# Fitting a nanobody to archaeal ribosomal protein L20

The target, 50S ribosomal protein L20 from Archaea, poses a mixed chemical problem. It is rich in lysine and arginine, yet the site combines greasy side chains with loops whose backbone can form hydrogen bonds. A binder must cover nonpolar surface without stranding polar groups away from water.

Target sequence: MPSKSEPRKWARVAPGKLYGWHKDMPQAKRWTLISRAVKRDSYATIVRRLNQLRNLTKDRGTKAIAAKDMAYLKKKFKK

Starting nanobody: QVQLQESGGGLVQAGGSLRLSCAASGSIDEILQTDWDRQAPGKQRELVATIAANGDIRYADSVKGRFTISRDNAKNTVYLQMNSLKPEDTAVYYCNALIRLRSGDFGHYWGQGTQVTVSS

Structure prediction before any mutation:
């Protein structure tokens, strides 16, 4: 959403936590971690943080795993 | 956990140049995005330039062609080269950065600002 002082040309990135999530964690551990994070902060918040990382990082592995984990969260939590 | 330190501000004649630096130190995994903002007296803070880890760069229309944002990854430092300065560029310039910490969390950090004054 645009603010009074910040046009919608590019979004400001909110600070936040991914609770130690890393591309190199085993999938089961990553999925448990982010499912708990969704319950703490919300689906919308955690997906936004993963998508932010996916978009901004230069690391192709992180991009791929973030996208996979976002798809997992969508299947698990989105109606 | 992370500190940003700005430098390079000062007084310069119109048409001159300045180079601002924003050095980051601390528990950094990756600097995902660094922005330069500015705020002139009586005006709203505005975004001037941004650089992302993926290489994306954007400028405000008012500075395109005159300002160049760049990064030295070895020094964790982002620069703003400001050429063809105008009195309208007079402002406090702030750097801020989104940083992936070694813990895996994000932190968003701000410098204290550096004054740029362009005299006619």

All structures and binding outcomes here are computer predictions, not measurements. Residues are numbered sequentially along each chain, with no antibody scheme. Each round alters the working design, the best one so far.

## CDR2 and the end of the target helix

Round 1 swaps N to I at position 54, and the variant comes out behind in the prediction. In the binder's CDR2, N54 hydrogen-bonds to the backbone of target N55, pairs backbone to backbone with L56 and rests against it. Isoleucine, branched and nonpolar, only grazes this region, suggesting that a polar side chain seats the loop. N54 stays.

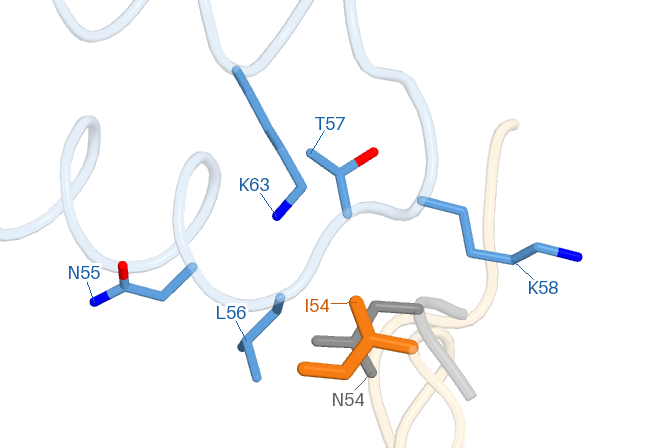
The swap of N to I at position 54, with the old side chain gray, the new one orange, and target N55, L56, T57, K58 and K63 blue. Each close-up shows one of several predicted models, with close polar atoms joined by dashes; the text goes by what most predictions agree on, which may be fewer bonds.

## CDR3 and CDR1 along the helix and loops

Round 2 tries L to F at position 98, which is predicted to be neutral. In CDR3, L98 lies against target V13 and Q52. The ring keeps V13 and exchanges Q52 for A14 and L56, apparently an even trade. The working design retains leucine.

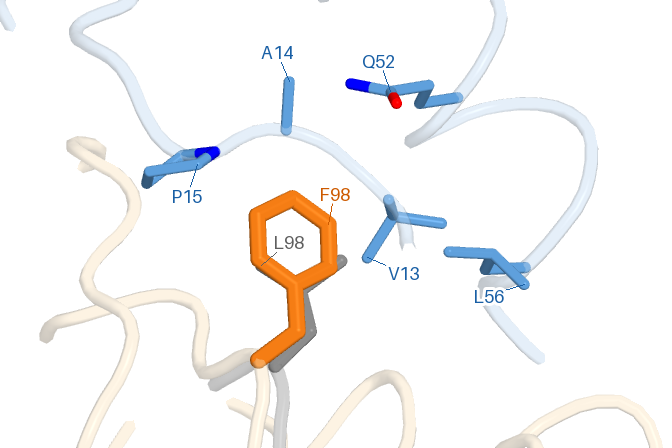
L to F at position 98, among target V13, A14, P15, Q52 and L56.

Round 3 combines L to F at position 98 with R to K at position 100, and the pair ranks lower. F98 now packs only against target V13. K100 still meets target L53 but lacks arginine's hydrogen bond to the W21 backbone, and other CDR3 contacts slip. Since phenylalanine alone is neutral, lysine is the likelier cause. Neither is kept.

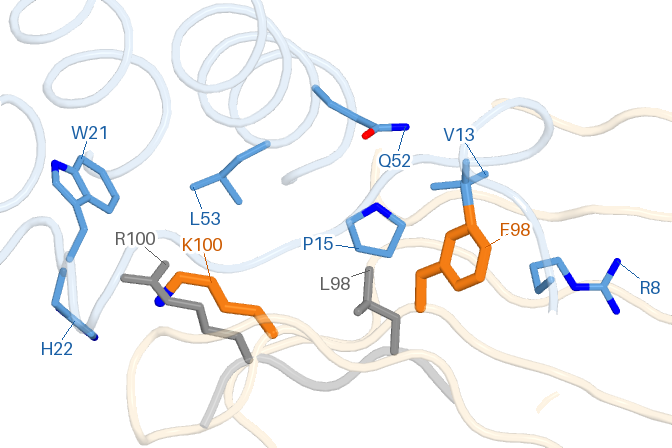
L to F at position 98 and R to K at position 100, with target V13, W21, Q52 and L53.

In round 4, E to Y at position 30 is expected to hurt badly. The glutamate in CDR1 sits against target T57, hydrogen-bonding to it and to the backbone of K58. With tyrosine, no reliable bound arrangement emerges, so any specific clash is guesswork. E30 remains.

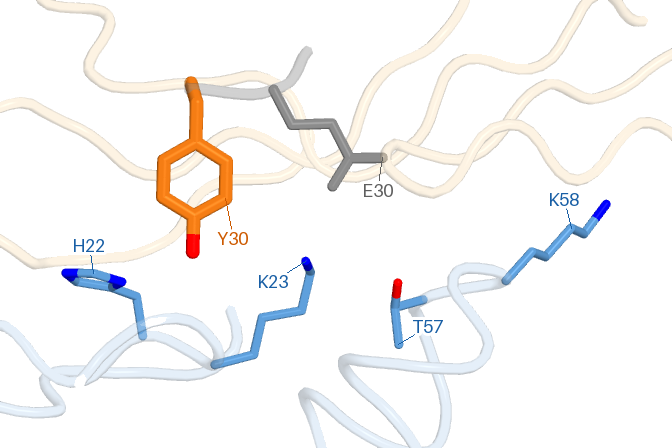
E to Y at position 30, near target H22, K23, T57 and K58.

Round 5 makes two swaps, L to I at position 98 and F to L at position 106, and comes out ahead in the prediction. I98 loses leucine's packing and merely brushes target Q52 and L56. L106 preserves the backbone bond to target G16 and contact with L53, while trading L18 and R49 for P15. Binder D35 and D37 lose their salt bridges to target R12, so the contacts do not readily explain the gain. Both swaps enter the working design.

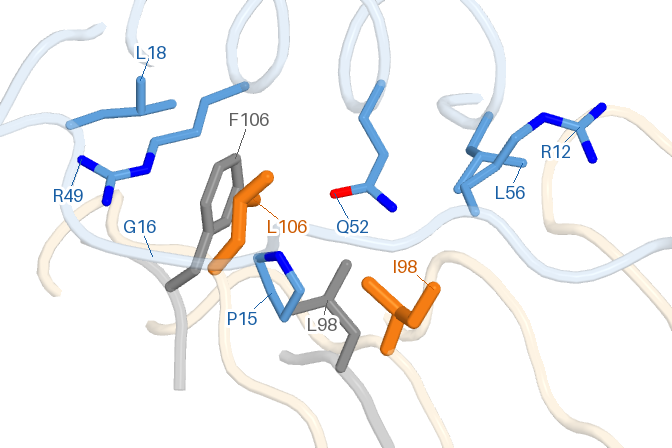
L to I at position 98 and F to L at position 106, with target R12, P15, G16, L18, R49, Q52 and L56.

Round 6, L to F at position 106, ranks far lower. The ring keeps the bond to target G16 but leaves P15 and L53 for L18 and R49, and the binder shifts on the target. Reversing half of a pair isolates that half: alongside I98, leucine is favored, perhaps because it fits without displacing the binder. L106 is retained.

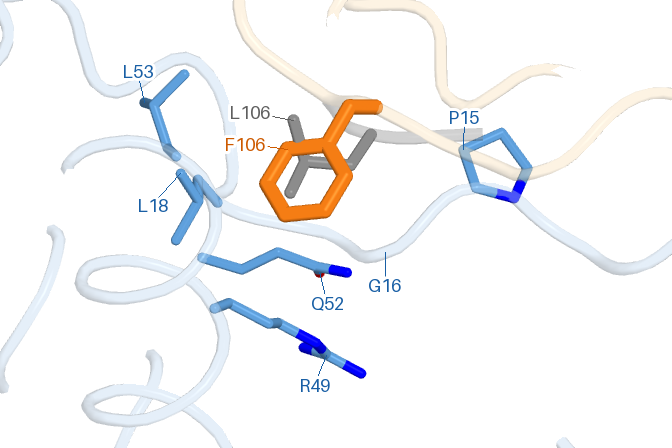
L to F at position 106, beside target P15, G16, L18, R49 and L53.

Round 7 changes D to N at position 105 and is predicted to be deleterious. Both side chains lie against target K17 and hydrogen-bond to the backbone of L18 and Y19, but only aspartate forms a salt bridge with K17. Their shapes are nearly identical, which points to charge as the difference. D105 stays.

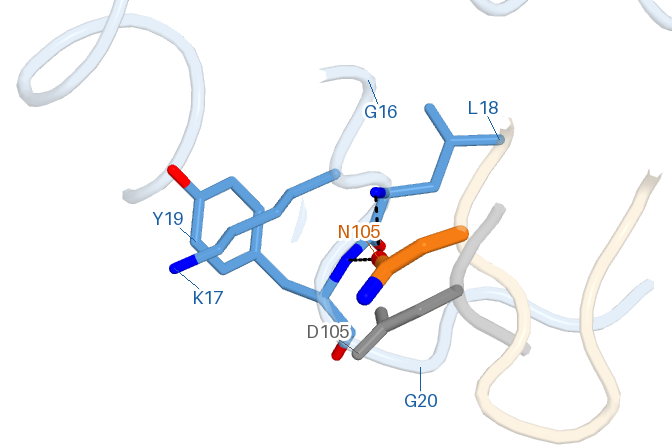
D to N at position 105, along the target loop from G16 to G20.

With L to S at position 32, round 8 yields what is expected to be a much weaker binder. In CDR1, L32 nestles against target L53, L56 and T57, whereas the serine variant cannot be placed with confidence. A small hydroxyl side chain probably cannot cover this largely nonpolar patch, and the swap is dropped.

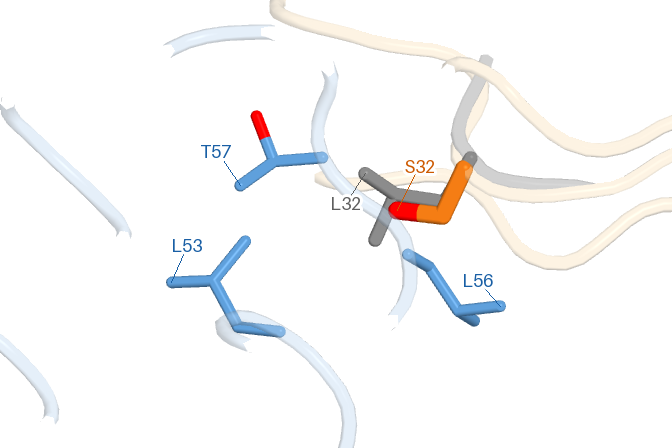
L to S at position 32, with the variant laid onto the earlier design's pose beside target L53, L56 and T57.

Round 9 swaps R to Y at position 100 and ranks far higher. Arginine touches target L53 and bonds to the W21 backbone. Tyrosine keeps L53, lies against W21 and K23, and bonds to the K23 backbone. A broad, uncharged ring plausibly suits this basic target better, even though binder D29 now approaches the like-charged target D24. Y100 joins the working design.

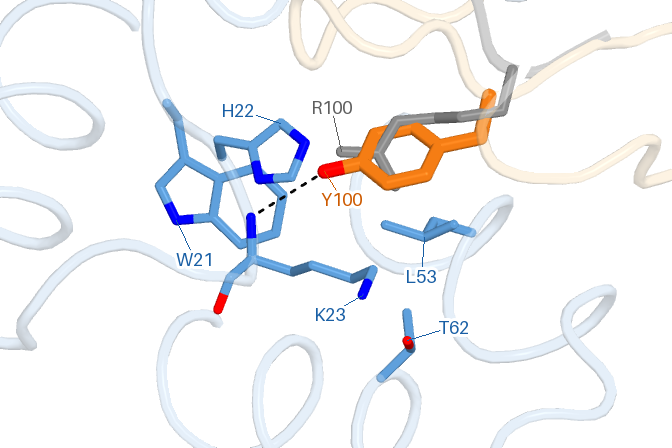
R to Y at position 100, with target W21, H22, K23 and L53.

## The flanks of the site

In round 10, N to Y at position 54 comes out far behind in the prediction. Tyrosine reaches target K63 but gives up the hydrogen bonds to N55 and L56, and binder A53 loses contact with target T57. As with isoleucine, a bulkier residue seems unable to reproduce asparagine's close polar fit. N54 is kept.

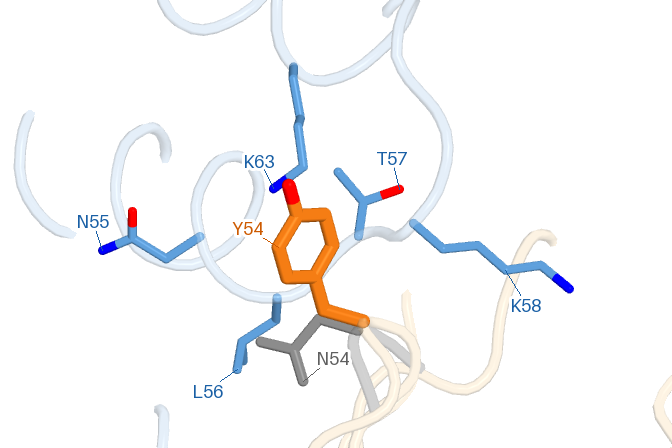
N to Y at position 54, near target N55, L56, T57 and K63.

Round 11 introduces L to D at position 101, predicted to be strongly deleterious. Either residue only skims target H22, so direct contacts do not explain the result. Leucine may help CDR3 hold its shape, and it stays.

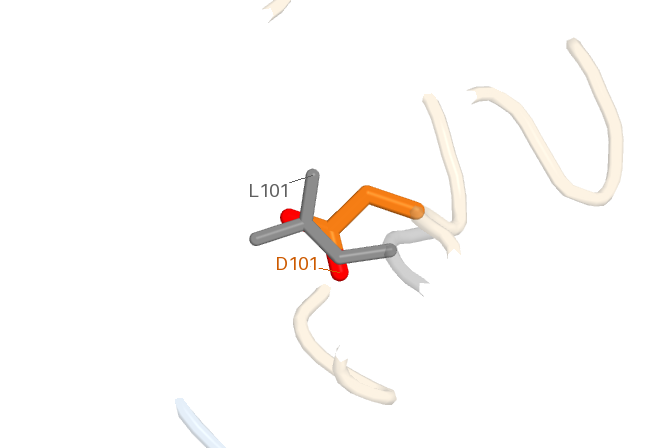
L to D at position 101, with no target residue close enough to be drawn.

Round 12 pairs L to N at position 101 with G to D at position 107, and the variant ranks much lower. N101 loses even the faint touch on target H22, while position 107 remains at the fringe of target P15. Nearby, binder Y100 moves its hydrogen bond from the backbone of target K23 to that of W21. The loop may be rearranging, but the blame cannot be divided. Both swaps are discarded.

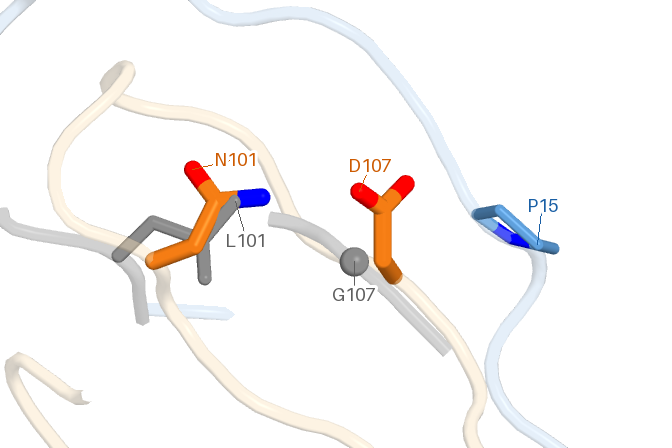
L to N at position 101 and G to D at position 107, with target P15.

Round 13, E to A at position 30, is expected to hurt greatly. Alanine makes no lasting contact where glutamate bonds to target T57 and the K58 backbone, and some CDR2 and CDR3 contacts vanish too. Since both a small and a large replacement fare poorly, glutamate's hydrogen bonding probably matters more than size. E30 is retained.

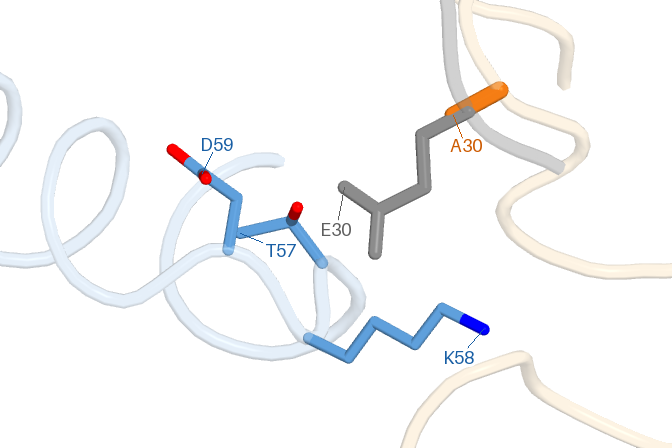
E to A at position 30, beside target T57, K58 and D59.

## Across the target's long loop

Round 14 joins G to S at position 104 with L to F at position 106 and falls far behind in the prediction. Where glycine hardly meets the target, serine bonds to the G20 backbone and touches G20 and H22. F106, however, loses target P15, L53 and the G16 backbone bond, keeping R49 and adding L18. Round 6 makes phenylalanine the suspect, though serine's own effect is unknown. Neither is adopted.

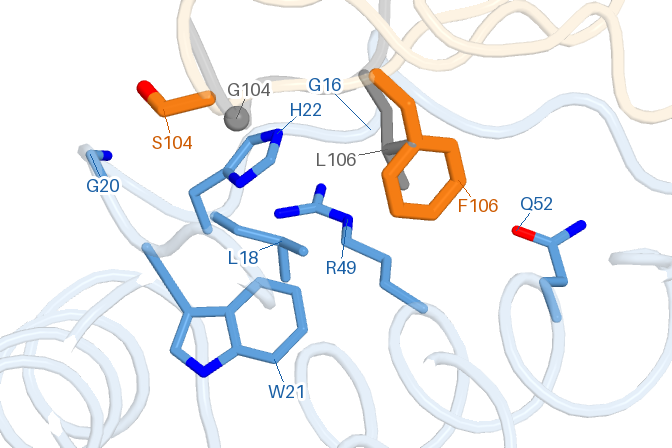
G to S at position 104 and L to F at position 106, with target G16, L18, G20, H22 and R49.

In round 15, I to Q at position 98 gives what is expected to be a weaker binder. Glutamine gains a hydrogen bond to target Q52, but both this position and binder L106 lose their packing against target P15. The new bond, which must compete with water, apparently does not repay the lost nonpolar contact. The working design is unchanged.

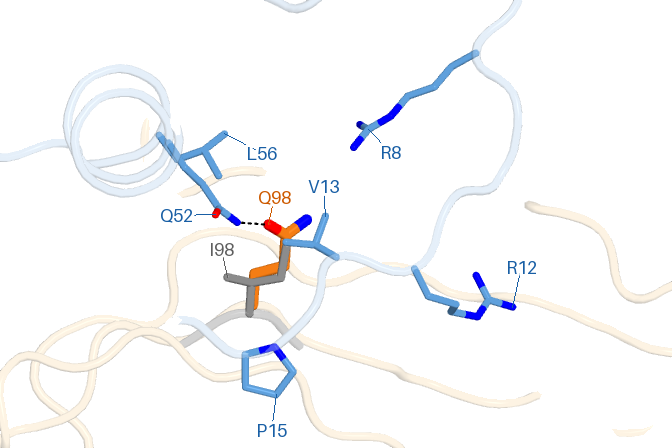
I to Q at position 98, among target V13, P15, Q52 and L56.

Round 16 tests S to L at position 103 with L to I at position 106, and together they rank far lower. Position 103 stays at the margin of target W21 and H22. I106 keeps the backbone bond to target G16 but loses packing against P15, R49 and L53. Branching nearer the backbone may spoil the fit, although neither swap is tested alone. Both are set aside.

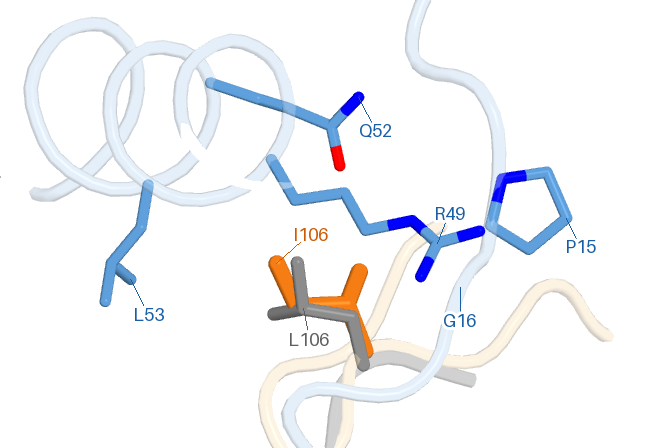
L to I at position 106, with target P15, G16, R49 and L53.

Round 17 swaps Y to R at position 59 and comes out about level in the prediction. This CDR2 position only grazes target W10 with either side chain, which may be why it tolerates such different chemistry. Y59 stays.

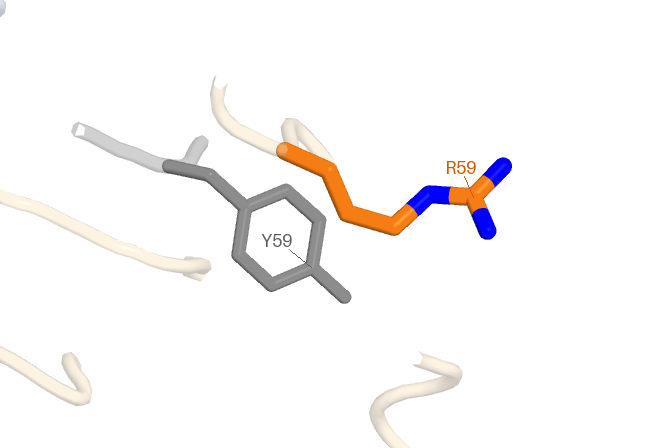
Y to R at position 59, with no target residue near enough to appear.

In round 18, I to F at position 98 is predicted to be beneficial. Isoleucine packs only against target P15, whereas the ring spans V13, A14 and P15 in the loop and Q52 and L56 in the helix. Binder D105 regains its salt bridge with target K17, and Y100 moves from target K23 toward H22 and the W21 backbone. F98 is carried forward. Phenylalanine only matches leucine in round 2, so its value may depend on its neighbors and on the residue it replaces.

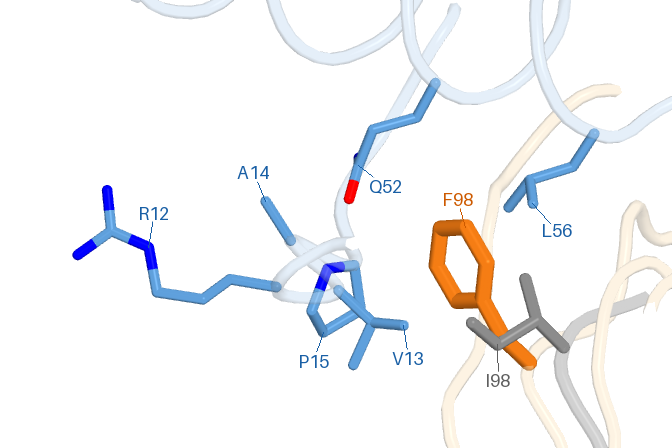
I to F at position 98, among target V13, A14, P15, Q52 and L56.

## CDR2 and the base of CDR3

Round 19 combines A to F at position 53 with N to Q at position 96, a pair expected to hurt severely. Binder A53 tucks against target T57, while phenylalanine meets K58 instead. Position 96 has no persistent target contact either way. Crowding in CDR2 is plausible, but so is an indirect effect of Q96. Neither swap is kept.

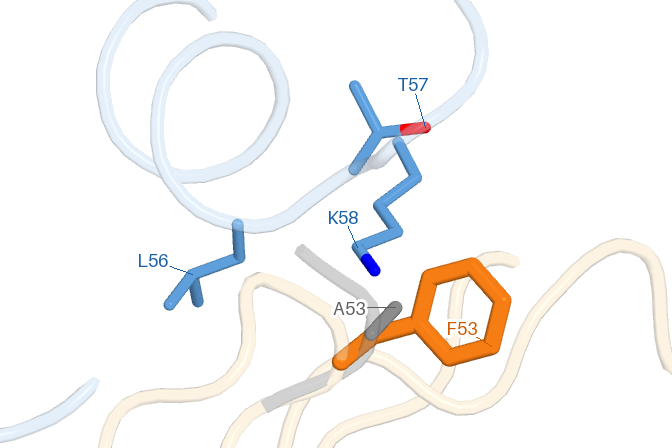
A to F at position 53, beside target L56, T57 and K58.

## The interface as a whole

The best design is the one from round 18, which ranks far higher than the start and has a confidently predicted interface. Its net swaps are L to F at position 98, R to Y at position 100 and F to L at position 106.

Final sequence: QVQLQESGGGLVQAGGSLRLSCAASGSIDEILQTDWDRQAPGKQRELVATIAANGDIRYADSVKGRFTISRDNAKNTVYLQMNSLKPEDTAVYYCNAFIYLRSGDLGHYWGQGTQVTVSS

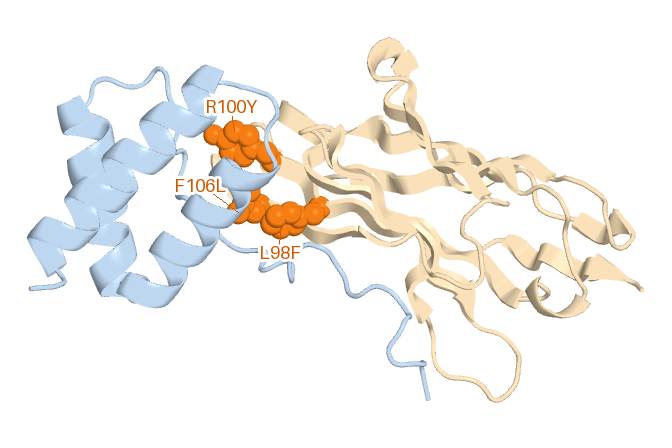
The final complex, with the target pale blue, the binder pale orange and side chains that differ from the start as orange spheres.

The predictions favor a binder with a closely fitted nonpolar center. Its L32 covers target L53, L56 and T57, its F98 bridges the target's loop and helix, and its Y100 offers a ring to target H22 and L53 while bonding to the W21 backbone. At position 106 they favor leucine, which ends up against target L18 and R49 with its backbone bonded to G16.

Around that center, they favor specific polar partners: glutamate at binder position 30 for target T57 and K58, asparagine at 54 for the backbone at the helix end, and aspartate at 105 for target K17 and the adjoining backbone.

They disfavor replacing those polar residues, putting polar side chains at binder positions 32, 98 or 101, and returning phenylalanine to 106. Isoleucine at 106 and bulk at 53 also look risky, though that evidence comes only from paired swaps.